A tryptophan on one of the target's helices is the landmark of this site, with leucines nearby and charged side chains all around. The target is a DUF1877 domain-containing protein from Micrococcales, possibly just one domain of it, and the binder is a helical minibinder of 83 residues. Every structure and binding change described here is a computational prediction, not an observation.

Target sequence: MGIRYYAYPLPPELVTAARLDPSAYLSSDPLADAWDLDGQSRPRMLYLDKCWGLLQQLTCADPRAPRPSYLLVEGRVTHTHDGWIPWTRVLDADEVGRIADDLALINPDDLDDLFARGASHFRDDDRDYLESYLAQAKEFTADLRARGQGLVYMIG

Starting binder: DRRYVLDFIREIEDLLDEADEFENREEYLDYIYKLLYRFLRRHDPDLAVILYEGYSKPGNPEEMREFLRIFLEFLREYYERER

Predicted structure:
């Protein structure tokens, strides 16, 4: 319900280590990062709020043939008796590059198609909400591609 | 920036609405208080003092949540005034 998305850049030489221990490359306080509460240099990160669900629907209209950019937001929490387990994933620079390329191809018609499919399940402001976070995802992944970086993300 | 502050206020309002999802609601609400305090320290320090002085009273989770909700309503009105 209040499950949010956070992503942090990974230099390519750290990808293997991050796959062994993703939590070591995630912030201990990602909401503070998202809102720049530290008062010092904020680490570069992508905050998608709860919009990761809409991005999943946008990038995976057919579960048998998801778009390449679906990798950015694939996942879900696993509910347990005692709570839930966040989803984490590490993406290397090649995966980020393919995501950035695909996101750049997403246009307003793709959003029109999404909202036409599920109009009864969407709120009036969901289109503006999705457009805003999609733009941030495009910018972030394009920047990482230009720098040759991967990323680690968490849904949780 | 007034719009940025209003967006943050909306974030905190959402977090408050989600408090019933947590068994340790007091710890969760205390975390929300700390986020709000840290944000105000940077953006409007006089309001951070008012928040600190108002929130220092011990209470149960319902009183904590109600105080924060009333304070956020005040903040929203304050920042929506356009000065």

The tryptophan is target W35, and Y4, D7, F8 and E11 of the binder's first helix gather around it. The binder's second helix lies against the target loop bearing D36 and L37. Each variant is made from, and compared with, the best design so far, called the parent.

R38E, in the binder's second helix, is predicted to impair binding severely. The arginine forms a salt bridge with target D29 and rests against target L37, whereas the glutamate only grazes L37. Reversing the charge probably turns attraction into repulsion, since this part of the target is rich in aspartates.

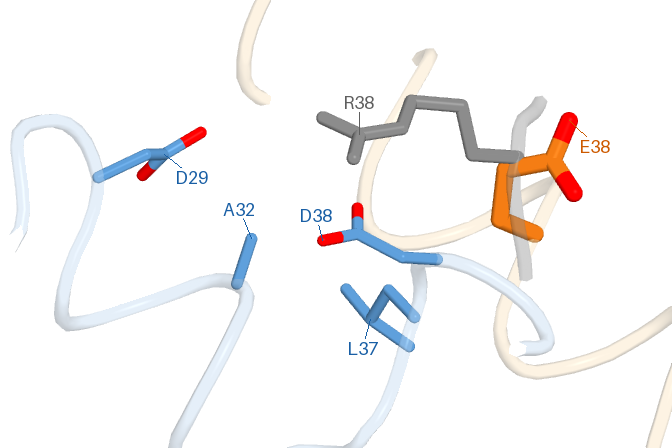
Binder R38E near target D29, L37 and D38, with the old side chain in gray, the new one in orange and target residues in blue. Here and below, any dashes link polar atoms that lie close in one sampled model; the discussion ignores those that don't recur across predictions.

Pairing L15Y in the first helix with R42I in the second is also predicted to impair binding greatly. Y15 lies against target R4 and L31, as the leucine does. I42 keeps contact with target L37 but gives up the arginine's salt bridge and backbone hydrogen bond to target D36. Meanwhile, binder L35 leaves target L37. This variant alone cannot tell us which substitution is responsible.

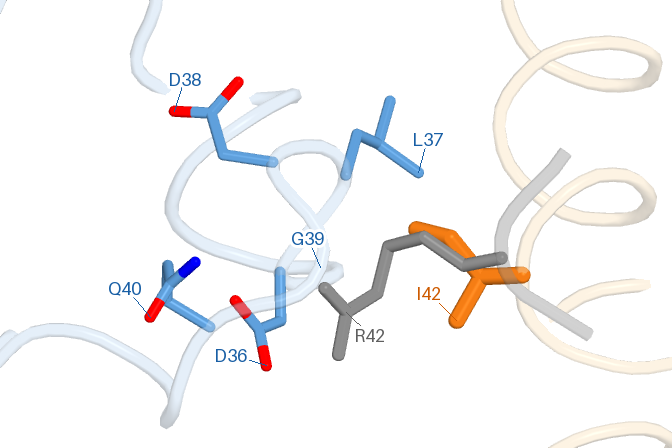
Binder R42I beside target D36, L37 and G39.

Y31R, in the second helix, brings a large predicted loss of binding. The parent's tyrosine lies against target D29 and hydrogen-bonds to it, but the variant cannot be placed reliably on the target. An arginine might seem a natural partner for an aspartate, and the contacts do not explain why it fares so poorly.

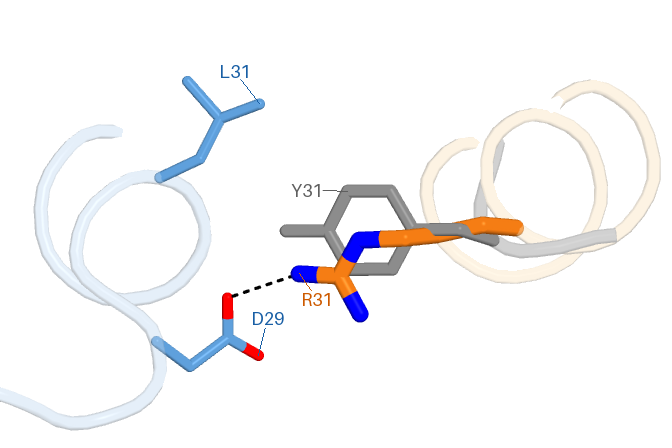
Binder Y31R with target D29 and L31.

One helical turn along, L35Q is predicted to impair binding. Glutamine still touches target L37, as leucine does. Elsewhere, binder F8 reaches target L37 and binder Y31 reaches target L31, while binder L15 loses target L31. A polar amide is plausibly a poorer neighbor for these leucines, and the packing shifts around it.

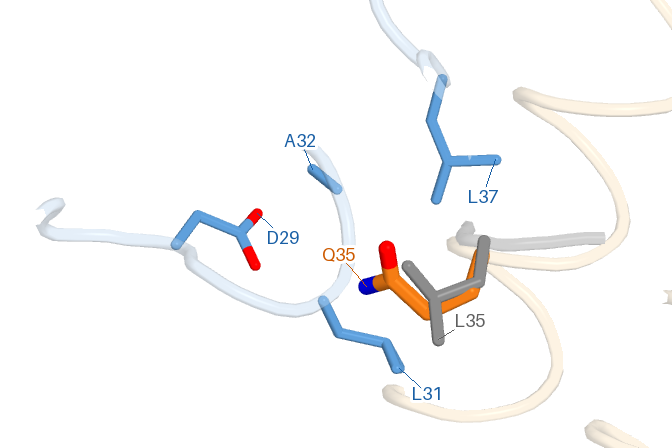
Binder L35Q near target L31, A32 and L37.

With F8L in the first helix and Y31F in the second, predicted binding is badly impaired. In the parent, F8 sits against target W35 and the Y31 hydroxyl bonds to target D29. The variant removes the ring from one and the hydroxyl from the other, and it has no dependable bound structure. Either loss could matter.

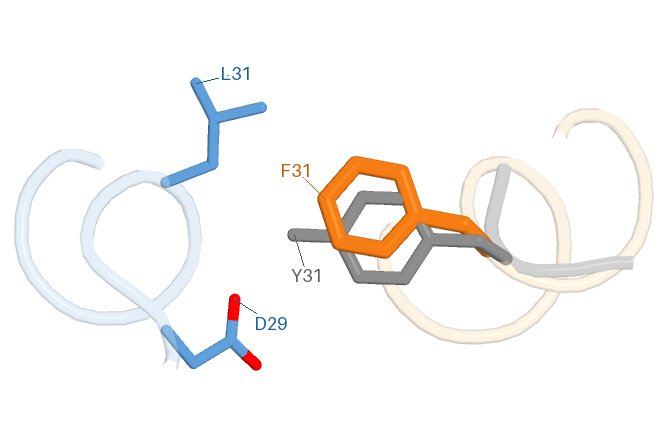
Binder Y31F near target D29 and L31, with the variant laid onto the earlier design's pose.

L35I, back in the second helix, is predicted to impair binding. Isoleucine retains the contact with target L37, yet binder L15 again parts from target L31. Since both a polar and a nonpolar replacement have this effect, leucine's shape seems to count as well as its hydrophobicity. Isoleucine branches closer to the backbone and fills the space differently.

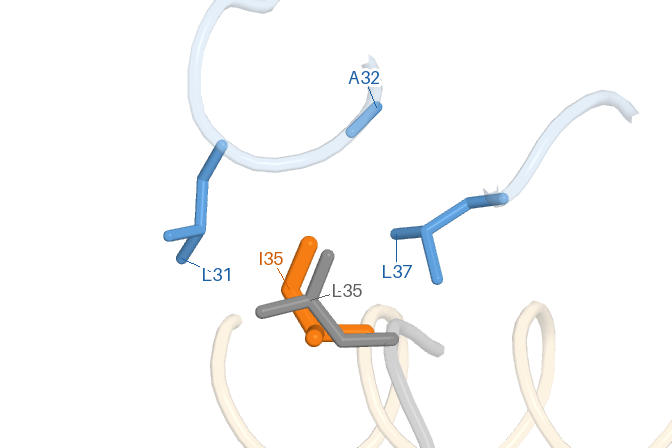
Binder L35I among target L31, A32 and L37.

Together, D7I and E21R, toward opposite ends of the first helix, are predicted to impair binding sharply. Position 7 moves from target W35 to target Y129. R21 still touches target M1 but lacks the glutamate's hydrogen bond to the backbone of target G2. Binder R3 finds salt bridges to target D128 and E131, but binder Y4 loses its hydrogen bond to the W35 backbone, and binder E11 its salt bridge to target R4. The whole helix appears to shift, and neither substitution can be singled out.

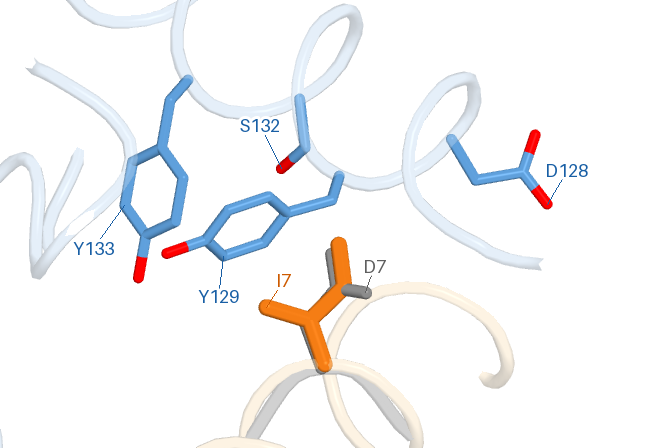
Binder D7I near target Y129, S132 and Y133, with the old binder laid onto the new pose.

In the middle of the first helix, E11R is predicted to impair binding. The glutamate pairs with target R4 and hydrogen-bonds to target Y47, though it sits close to the like charge of target D49. Arginine stays against target W35 and pairs with D49, but loses both R4 and Y47. With opposite charges side by side on the target, a charge reversal may simply trade one repulsion for another.

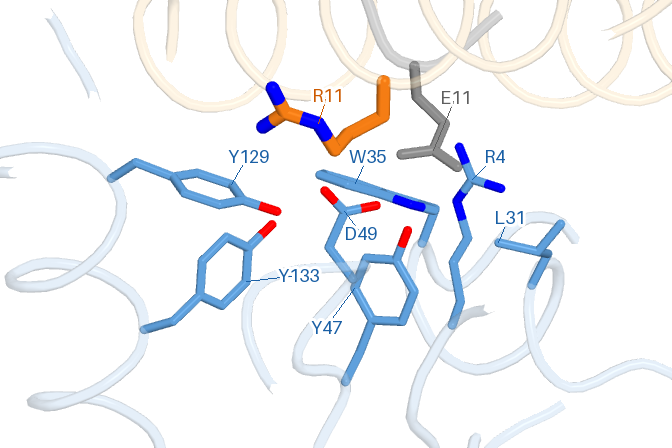
Binder E11R amid target R4, W35, Y47 and D49.

A steep drop in binding is predicted for L15P in the first helix combined with R42H in the second. The parent's L15 covers target R4 and L31 and its R42 pairs with target D36, but the variant yields no trustworthy pose. Proline lacks the backbone NH that a helix needs, which makes it a natural suspect, though the histidine may contribute too.

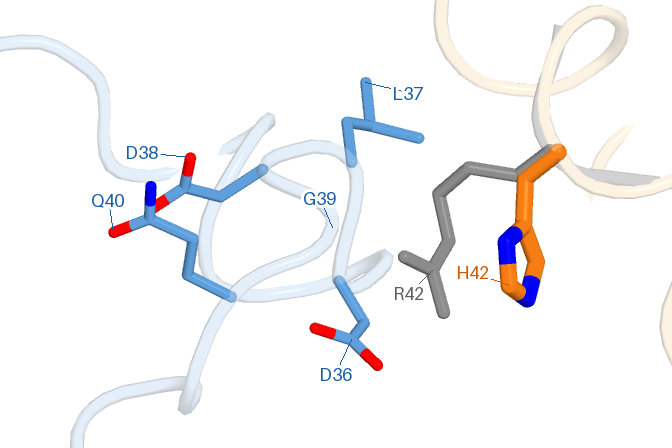
Binder R42H near target D36, L37 and G39, with the variant laid onto the earlier design's pose.

E18A in the first helix, made along with R42T in the second, is predicted to impair binding heavily. E18 forms salt bridges with target R4 and K50, and R42 with target D36. Neither replacement carries a charge, and the placement of the variant is too uncertain to read contacts from. The cost cannot be divided between the two substitutions.

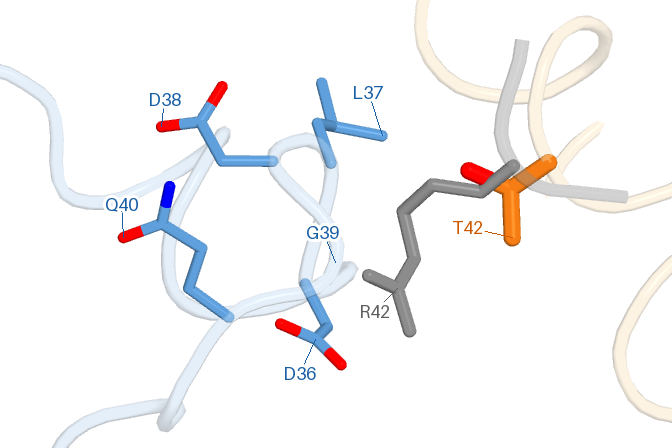
Binder R42T beside target D36, L37 and G39.

R42I on its own is predicted to improve binding, and this variant becomes the parent. The arginine's bonds to target D36 and its contact with target G39 disappear, leaving isoleucine against target L37. A compact nonpolar side chain may suit that leucine better, and salt bridges near the surface often earn little because water competes for them. The result also points to L15Y as the source of trouble in the earlier pair.

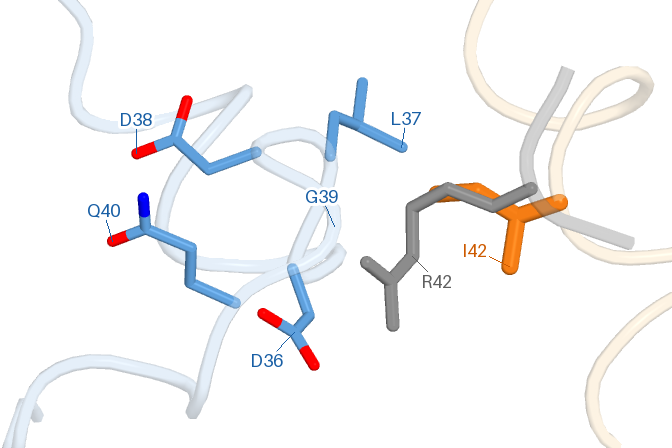
Binder R42I with target D36, L37 and G39.

Next come E11S and L15F, both in the first helix, which together are predicted to improve binding and are carried forward. Serine gives up the salt bridge to target R4 but keeps the hydrogen bond to target Y47, and it bonds to target D49 where glutamate presented a like charge. L15 touches only target L31 in this parent, whereas F15 also reaches target M1 and R4. Elsewhere, binder D7 gains target S132 and Y133, and binder Y31 lets go of target D29.

Relieved repulsion and broader packing are both plausible causes, and they cannot be separated. Phenylalanine may fit where tyrosine does not because it has no hydroxyl to bury, or because the smaller S11 leaves it room.

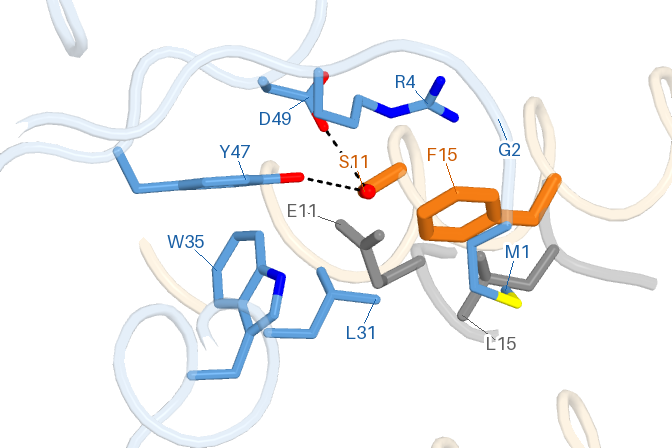
Binder E11S and L15F with target M1, R4, L31, Y47 and D49.

Predicted binding improves when D7L in the first helix is combined with Y31E in the second, and this pair joins the parent. Leucine trades the aspartate's hydrogen bond to target S132 for simple contact and remains against target W35 and Y133, whose rings should suit a nonpolar neighbor. Y31 by now rests on target M1, which E31 hardly reaches, and binder F22 loses M1 as well. The contacts make the leucine an appealing explanation, but neither substitution is tested alone.

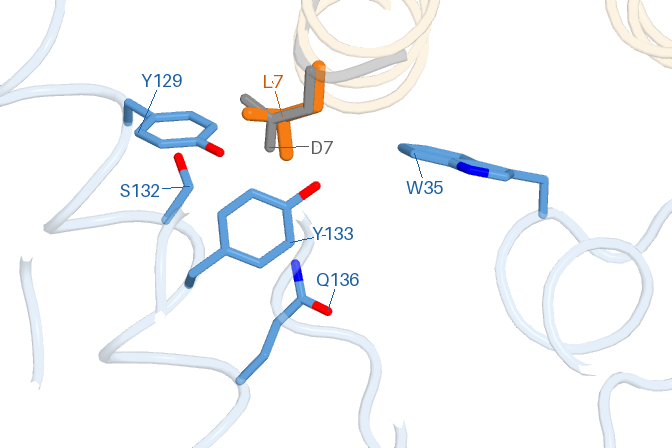
Binder D7L against target W35, S132 and Y133.

R10A, in the first helix, is predicted to impair binding drastically. The arginine lies along target R123 and Y129 and forms salt bridges with target D125 and D126. With alanine, no convincing pose emerges. Those acidic partners and the long side chain's packing apparently outweigh the nearby positive charge of R123.

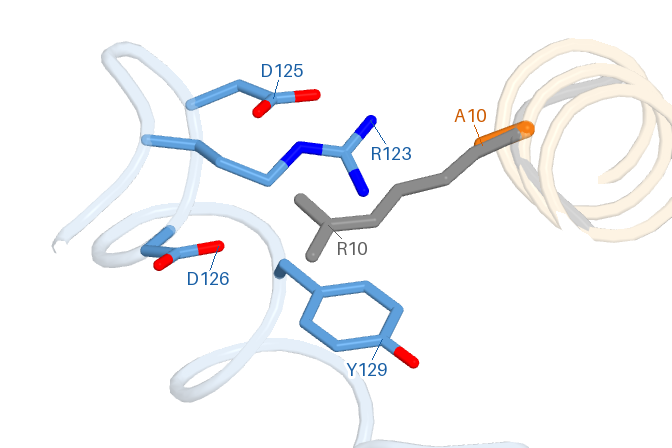
Binder R10A near target R123, D125, D126 and Y129, with the variant laid onto the earlier design's pose.

L7R, in the same helix, is predicted to leave binding about the same, so the parent keeps its leucine. Arginine loses target S132 but still lies against target W35 and Y133. Its long aliphatic stem can probably stand in for leucine, so this position need not be strictly nonpolar.

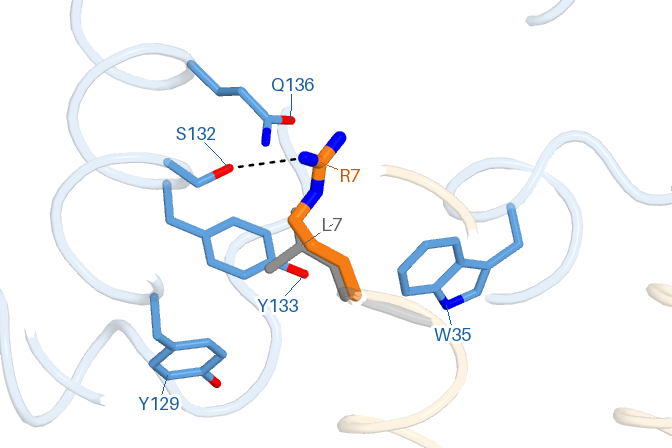
Binder L7R with target W35, S132 and Y133.

K57G, in the third helix, makes no appreciable difference to predicted binding and is not kept. Neither the lysine nor the glycine has a lasting contact with the target, which likely explains the indifference.

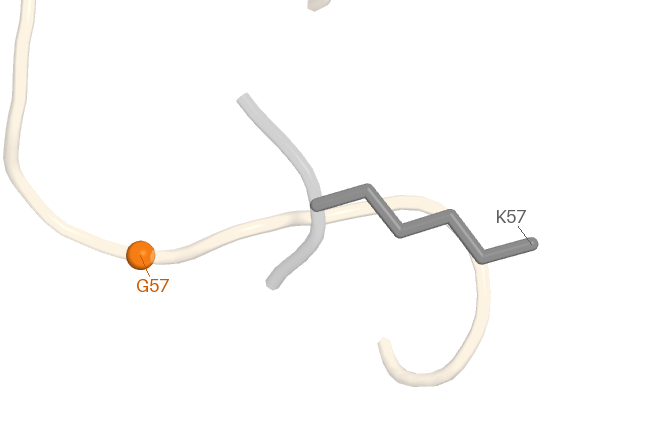
Binder K57G, with the old binder laid onto the new pose and no target residue close enough to be drawn.

The best design carries D7L, E11S, L15F, Y31E and R42I. It is predicted to bind far better than the starting binder, and its interface is modelled with confidence.

Final binder: DRRYVLLFIRSIEDFLDEADEFENREEYLDEIYKLLYRFLRIHDPDLAVILYEGYSKPGNPEEMREFLRIFLEFLREYYERER

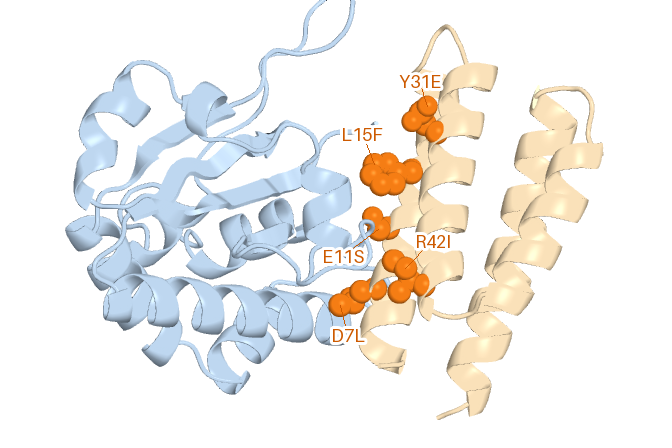
The whole final complex, with the target in pale blue, the binder in pale orange and side chains that differ from the start as orange spheres.

The predictions favor a binder that surrounds target W35 with aromatic and aliphatic side chains, here Y4, L7, F8 and F39, with arginine also tolerated at position 7. Along the first helix, they favor R10 facing target D125 and D126. They also favor, as a pair, a small neutral hydrogen-bonding residue at 11 for target Y47 and D49 and a phenylalanine at 15 over target M1, R4 and L31. Binder E18 complements target R4 and K50, though its contribution is never isolated. On the second helix, they favor isoleucine at 42 against target L37, leucine at 35, and arginine at 38, which pairs with target D29 at the start and target D38 at the end.

The substitutions to avoid, by these predictions, are an acid at binder position 38, alanine at 10, arginine at 11 or 31, glutamine or isoleucine at 35, and probably tyrosine or proline at 15. Charge is best judged against the whole neighborhood, since a variant here can gain a salt bridge and lose predicted binding, or shed one and improve.